Engineer: The target is a core-binding (CB) domain-containing protein from Nitrososphaerota: MTSFLSKKKDNQSYEEKLATVPERTRQSKLYAIKVFEDFVCEKYNNRTVADIVEELQAIKKTQEQEAYDEALYGMLQDWINWNENRGLGNYTIRILFSNLRKYLFHIGIKTYEQDIKEILRFGKKTREERYPLSQDIYRQIVNGFAQSDNRHCF

The starting design is a 92-residue minibinder: MKIIKKITEADLKSYIDIVIDLLKQMSDFDDEDLEEIKNFMENSEDSDFRKKLIILLSELKEAEDSGDFEKEFIALSKILDFVMEKINLKKQ

Structure prediction before any mutation:
Amino acid sequence: MTSFLSKKKDNQSYEEKLATVPERTRQSKLYAIKVFEDFVCEKYNNRTVADIVEELQAIKKTQEQEAYDEALYGMLQDWINWNENRGLGNYTIRILFSNLRKYLFHIGIKTYEQDIKEILRFGKKTREERYPLSQDIYRQIVNGFAQSDNRHCF
Amino acid sequence: MKIIKKITEADLKSYIDIVIDLLKQMSDFDDEDLEEIKNFMENSEDSDFRKKLIILLSELKEAEDSGDFEKEFIALSKILDFVMEKINLKKQ
């Protein structure tokens, strides 16, 4: 019996949701889906995104939360590394990842900012600053650009 | 034979505005982040930086004219990565 209150959570319904956003925003989000599909096909022996969802749900039902988090964020780290290996830059990968998270949320895979910060690594670490930051005011001015991602990893 | 449209110094500010608008549409950068990127591109006096930026902006224009979003995204991303690398090196 199909629930009359449920909406499909698939690629077509996500694309329909995107019909109301600006064209380049829509194109950027659709491109992130294509990149993820290509990654899954290449890294997991011609599997599909649906196979990823099914596998993650099976782990969630039968194993500890830690096992689920390890599978999910391990896959996402592989996706980051795969994009780095094909020559994409750090900030490009961060844009794609932000759009990937929104798509994953739509198809039922939630990610959490704290887990991302603690588990995932984007790009190579920068060298530590050659001079210590001297004052909180100076730091706030210089680092006002940085949100959660670039200040702590460089 | 493929002809690459090049921008000039006179066009620079206009094309920087285009980059900022595209980043606003394609990314989650907030207005403060975008203003920092814009100011860095507009105000750098480094001749080598400006020459490279002009080349990358010309590549973005060519990609935009092609109608191929992947080419446009990659061209924009090269600009972003180039500029952010320079911003981060300056902070070090």

Where do they meet?

Analyst: On a mostly helical patch of the target spanning R24 to Y31 and G89 to K102. The binder's helix 1 lies against target R24 and S28, and D28 in the following loop pairs with target K102. Binder helix 4 lines up F69, F73, S77, L80, D81 and M84 along target Y31, Y91, T92 and I95. All structures and outcomes here are computed, not measured.

Engineer: After I79V, how well does this binder bind?

Analyst: Probably less well, in the prediction. Neither side chain at this helix 4 position keeps a target contact, but the pose shifts and binder S27 leaves target I95. The smaller valine may alter the binder's internal packing.

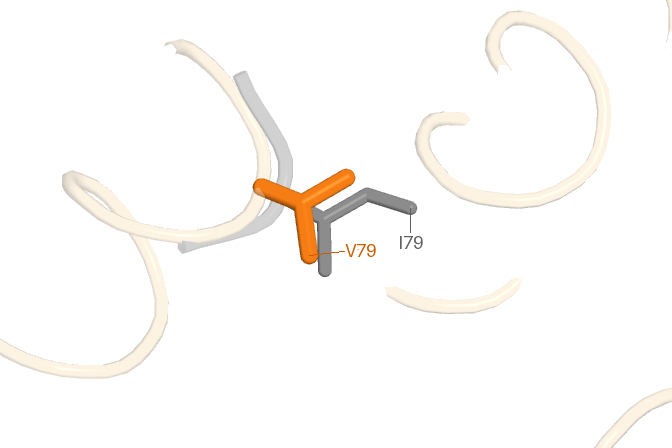
I79V, with no target residue near enough to draw; close-ups show old side chains in gray, new ones in orange and target residues in blue. In every panel, a dashed line is a polar contact in that particular model; only those that persist from model to model count as bonds in the text.

Engineer: Does I3G+M26I+I74L leave binding unchanged?

Analyst: No, predicted binding goes up, and this becomes the working design. Binder M26 rests on target R24 and S28; I26 keeps S28 and adds backbone hydrogen bonds to S28 and N99 as the pose shifts. Position 3 stays off the target, and 74 only grazes it. That points toward I26, but the edits are not separated.

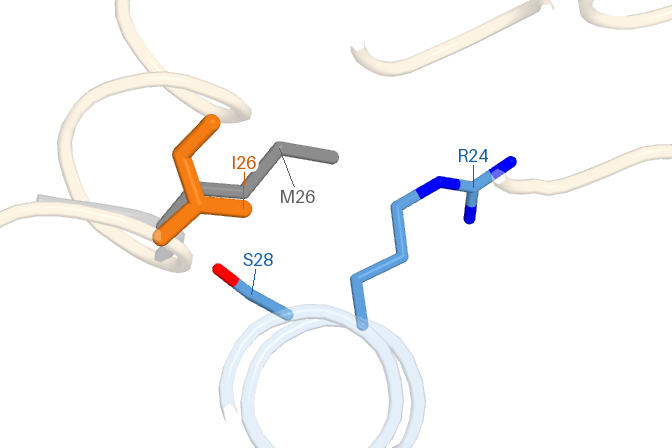
M26I beside target R24 and S28.

Engineer: Before I order D28N+F69R+F73M, does it hurt binding?

Analyst: Yes, predicted binding suffers badly, and no reliable pose emerges. The binder gives up the charge that pairs with target K102 and both rings that pack on target Y31. Any of these losses could matter.

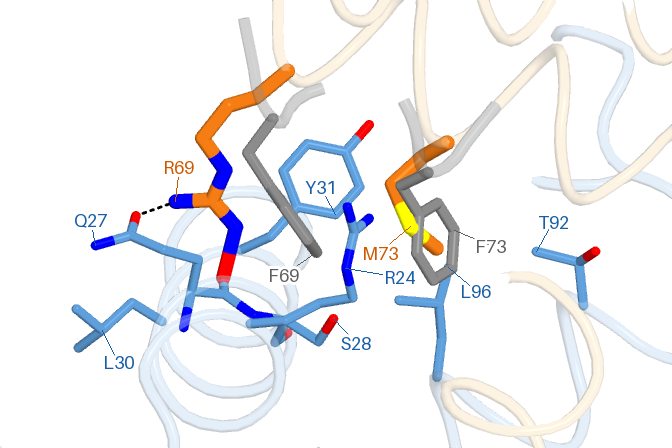
F69R and F73M among target R24, Q27, S28, Y31, T92 and L96.

Engineer: What happens to affinity with L23K+Q25F+F73D+D81S?

Analyst: Predicted affinity falls sharply, again without a trustworthy pose. Binder F73 normally nestles among target Y31, T92, I95 and L96, a largely nonpolar spot that likely suits aspartate poorly. The variant also replaces D81, which hydrogen-bonds to target Y91 and T92, so the blame cannot be assigned.

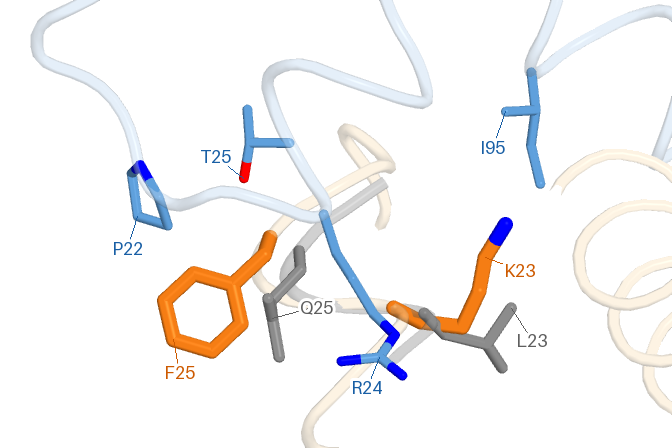
Q25F and L23K, laid onto the earlier pose, near target P22, R24, T25 and I95.

Engineer: Describe the change from I18V+I26Q+S77G+L80Y.

Analyst: Predicted affinity falls. Binder Q26 keeps target S28 but loses the backbone bond to N99, G77 bonds to target T92 through its backbone, and Y80 reaches I95 as well as Y91. V18 makes no lasting contact. The pose shifts and binder D28 loses its bond to target S98, leaving no single culprit.

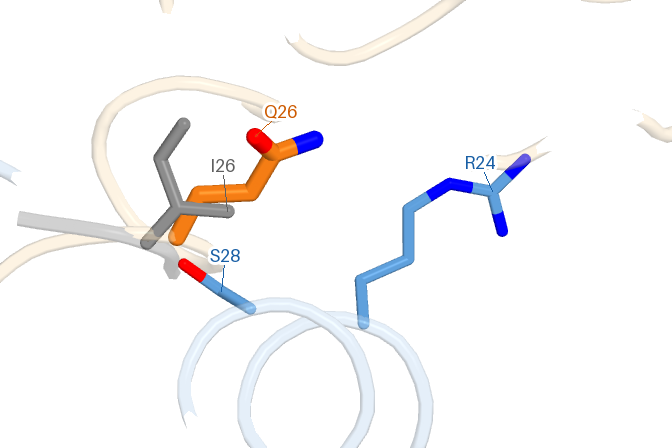
I26Q beside target R24 and S28.

Engineer: Is L23Q+D28A+D81N affinity-enhancing, reducing or neutral?

Analyst: Strongly affinity-reducing, as modelled. Binder A28 loses both the hydrogen bond to target S98 and the salt bridge to K102. N81 bonds to the target's N90 backbone in place of Y91 and T92, and Q23 gives up a faint touch on I95. Removing the two carboxylates is a plausible cause.

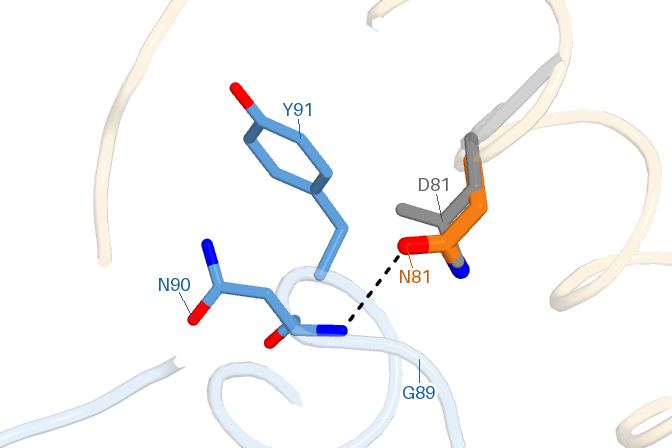
D81N near target G89, N90 and Y91, with the old binder laid onto the new pose.

Engineer: How well does the binder do after Q25F+E70D+F73L?

Analyst: The prediction is far poorer, with no dependable pose. In the working design, Q25 lies on target R24, while E70 and F73 lie on Y31. Leucine keeps position 73 hydrophobic but may not replace a flat ring, though the other edits cloud that inference.

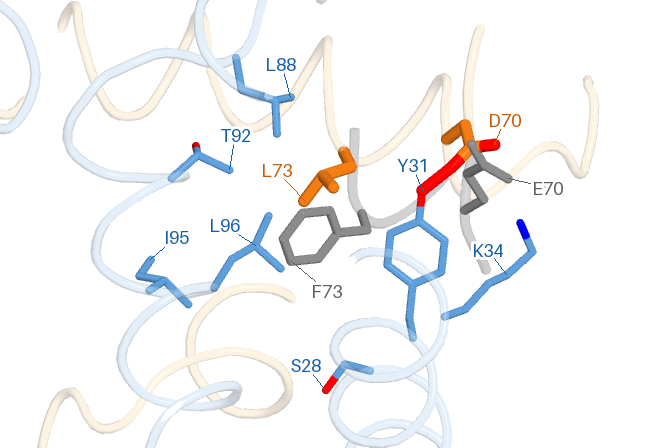
F73L and E70D near target S28, Y31, T92, I95 and L96.

Engineer: Does K51E leave binding unchanged?

Analyst: Yes, predicted binding is about the same, despite a shifted pose. This helix 3 position holds no target contact with either charge, which may explain the tolerance. The edit is not kept.

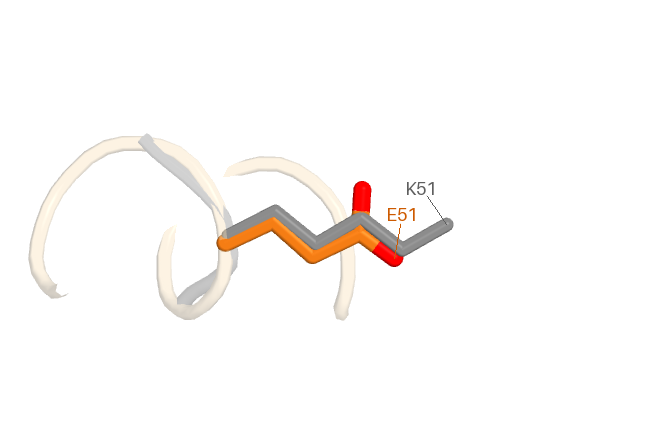
K51E, with the old binder laid onto the new pose and no target residue close enough to draw.

Engineer: Does S77G on its own hurt binding?

Analyst: No, it is predicted to help, and it joins the working design. Binder S77 packs and hydrogen-bonds against target T92, whereas G77 bonds through its backbone. The pose shifts, bringing binder I26 and F69 onto target R24. Glycine usually destabilises a helix, but here it may let the surfaces settle closer. Its benefit is evidently hidden in the earlier combination.

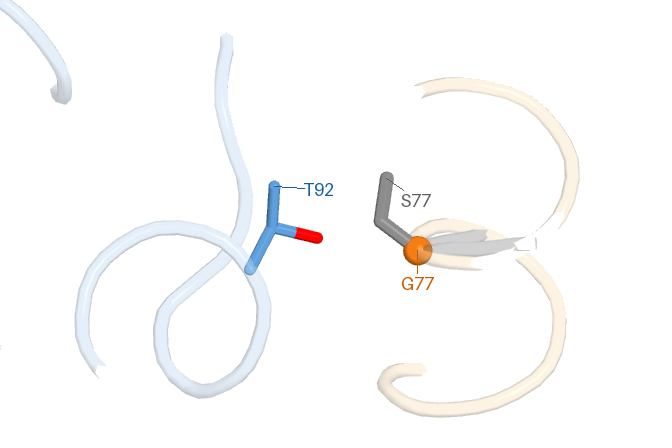
S77G beside target T92, with the old binder laid onto the new pose.

Engineer: What happens to affinity when I26M restores the methionine?

Analyst: Predicted affinity holds steady, and I26 stays. Both side chains pack on target R24 and S28, while the backbone hydrogen bond moves from N99 to S28. Either hydrophobic residue seems to fit, which cautions against crediting the earlier gain to M26I alone.

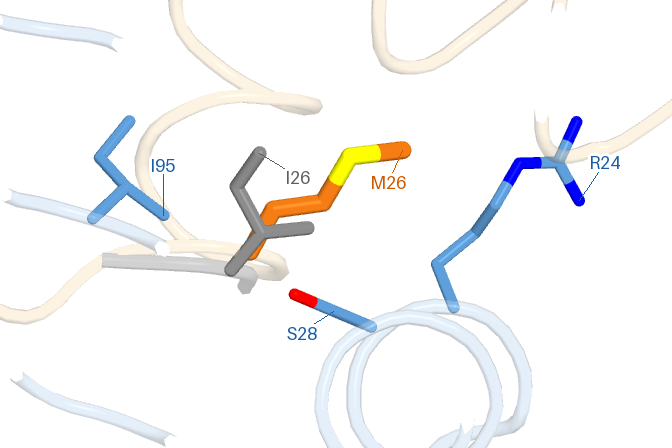
I26M near target R24, S28 and I95.

Engineer: How does I26M+K52I+D81E change things?

Analyst: Predicted affinity falls. Binder E81 retains aspartate's hydrogen bonds to the backbone of target N90, Y91 and T92, but G77 loses its bond to T92. Since I26M alone is neutral and position 52 is off the interface, the longer acid may be nudging helix 4 away, though K52I could act indirectly.

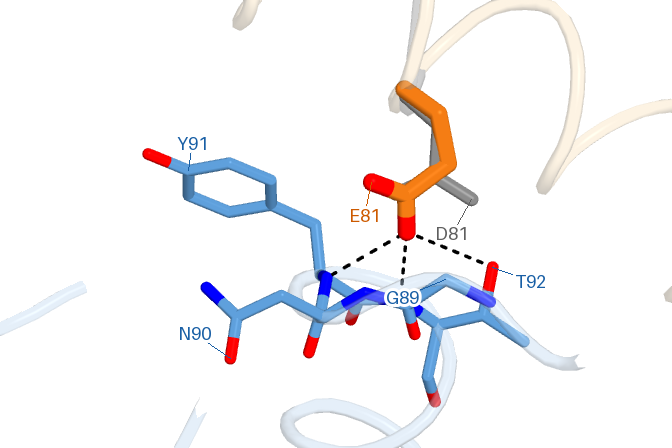
D81E against target G89, N90, Y91 and T92, with the old binder laid onto the new pose.

Engineer: How would you categorise D30S+E70K+D81S?

Analyst: Heavily affinity-reducing in the prediction. Binder D81 meets the start of a target helix, where exposed backbone NH groups welcome a carboxylate; S81 only brushes that spot. K70 still packs on target Y31 but loses the hydrogen bond, and position 30 has no stable contact. The lost polar bonds probably contribute.

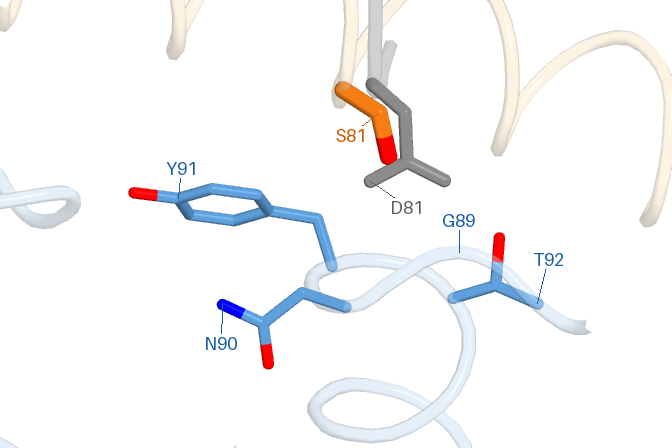
D81S facing target G89, N90, Y91 and T92.

Engineer: After K2P+K51E+E64M+K78R, how well does it bind?

Analyst: Probably better, by the prediction, and all four edits enter the working design. Binder positions 2 and 51 stay off the target, and 78 skims T92 with either side chain. E64 has already lost its starting salt bridge to target R24, and M64 just grazes that residue. These contacts do not explain the gain.

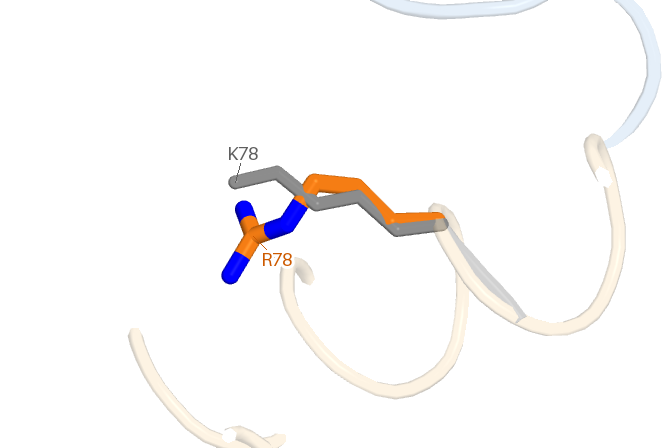
K78R, with no target residue near enough to draw.

Engineer: Does Q25A+F69Y+M84S+N88H leave binding unchanged?

Analyst: No, predicted binding goes down. Binder A25 and Y69 both lose the packing their predecessors make on target R24. S84 still touches target Y91, but H88 loses asparagine's hydrogen bond to it. Thinner coverage at both ends of the site may be responsible.

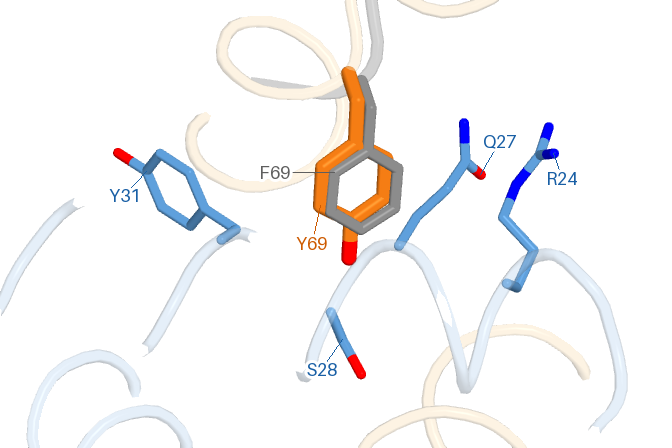
F69Y near target R24, Q27, S28 and Y31.

Engineer: Would R78L hurt binding?

Analyst: No, it is predicted to be essentially neutral, so R78 stays. Arginine only skims target T92, and leucine skims T92 and I141 in a shifted pose. At this rim position, the positive charge appears dispensable.

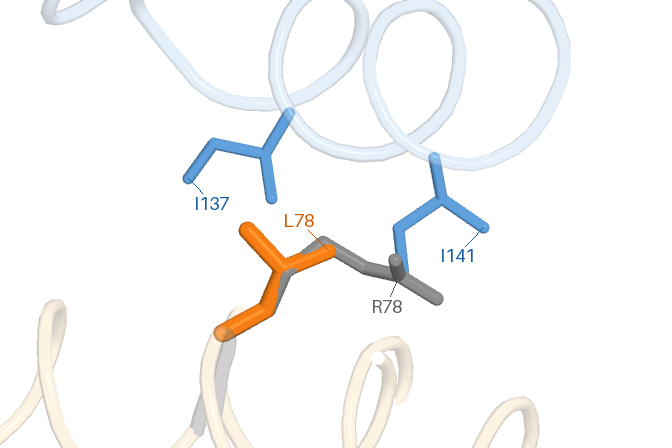
R78L near target I137 and I141, with the old binder laid onto the new pose.

Engineer: What happens to affinity with I26L+E72Y+R78M+D81V?

Analyst: Predicted affinity drops steeply, and the binder docks differently. Binder Y72 still lies on target R24 but cannot form glutamate's salt bridge. V81 packs on target Y91 and T126 without aspartate's hydrogen bonds. L26 trades target R24 for K29, and M78 grazes L133 and I141. Losing both acidic anchors may be what lets the pose move.

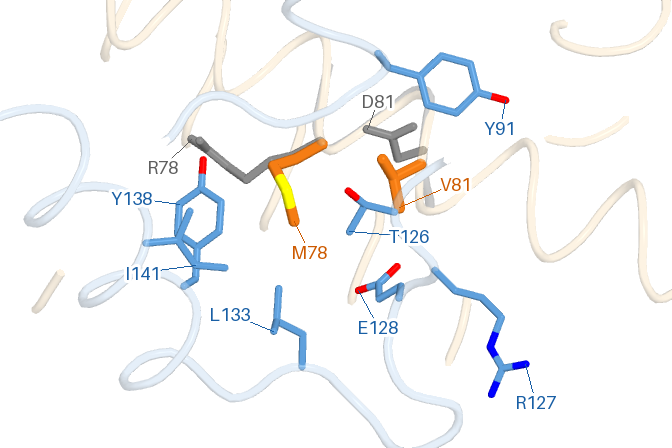
D81V and R78M near target Y91, T126, L133 and I141, with the old binder laid onto the new pose.

Engineer: Which design comes out best overall?

Analyst: The one carrying K2P+I3G+M26I+K51E+E64M+I74L+S77G+K78R. It has a confidently modelled interface and is predicted to bind far better than the start.

Its sequence is: MPGIKKITEADLKSYIDIVIDLLKQISDFDDEDLEEIKNFMENSEDSDFREKLIILLSELKEAMDSGDFEKEFLALGRILDFVMEKINLKKQ

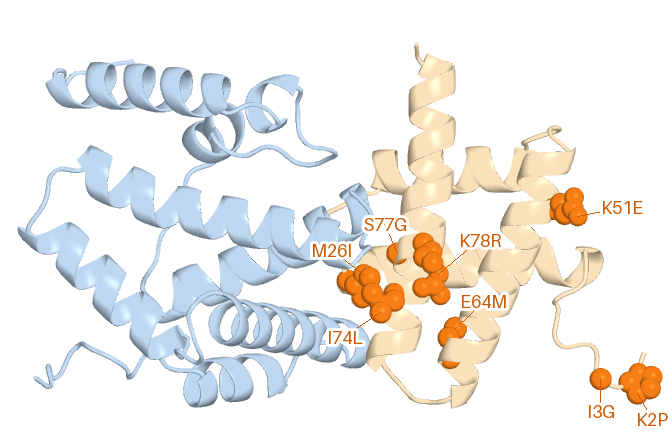
The whole final complex, with the target pale blue, the binder pale orange and side chains that differ from the start as orange spheres.

Engineer: So what does this target want from a binder?

Analyst: The predictions favor an aromatic centre flanked by acids. Binder F69 and F73 cover target Y31 and its neighbours, L80 and M84 lie on Y91, and isoleucine or methionine at 26 meets R24 and S28. Binder D28 pairs with target K102, E72 with R24, and D81 with the backbone from N90 to T92. Binder E70 and N88 add hydrogen bonds to target Y31 and Y91.

They also favor glycine over serine at binder 77, opposite target T92, the only gain traced to a single edit. Binder positions 51 and 78 tolerate the charge changes tried. Avoid replacing F73, neutralising the anchoring acids or lengthening D81, bearing in mind that these warnings come from combined edits. Take care away from the interface too, since even I79V lowers predicted binding.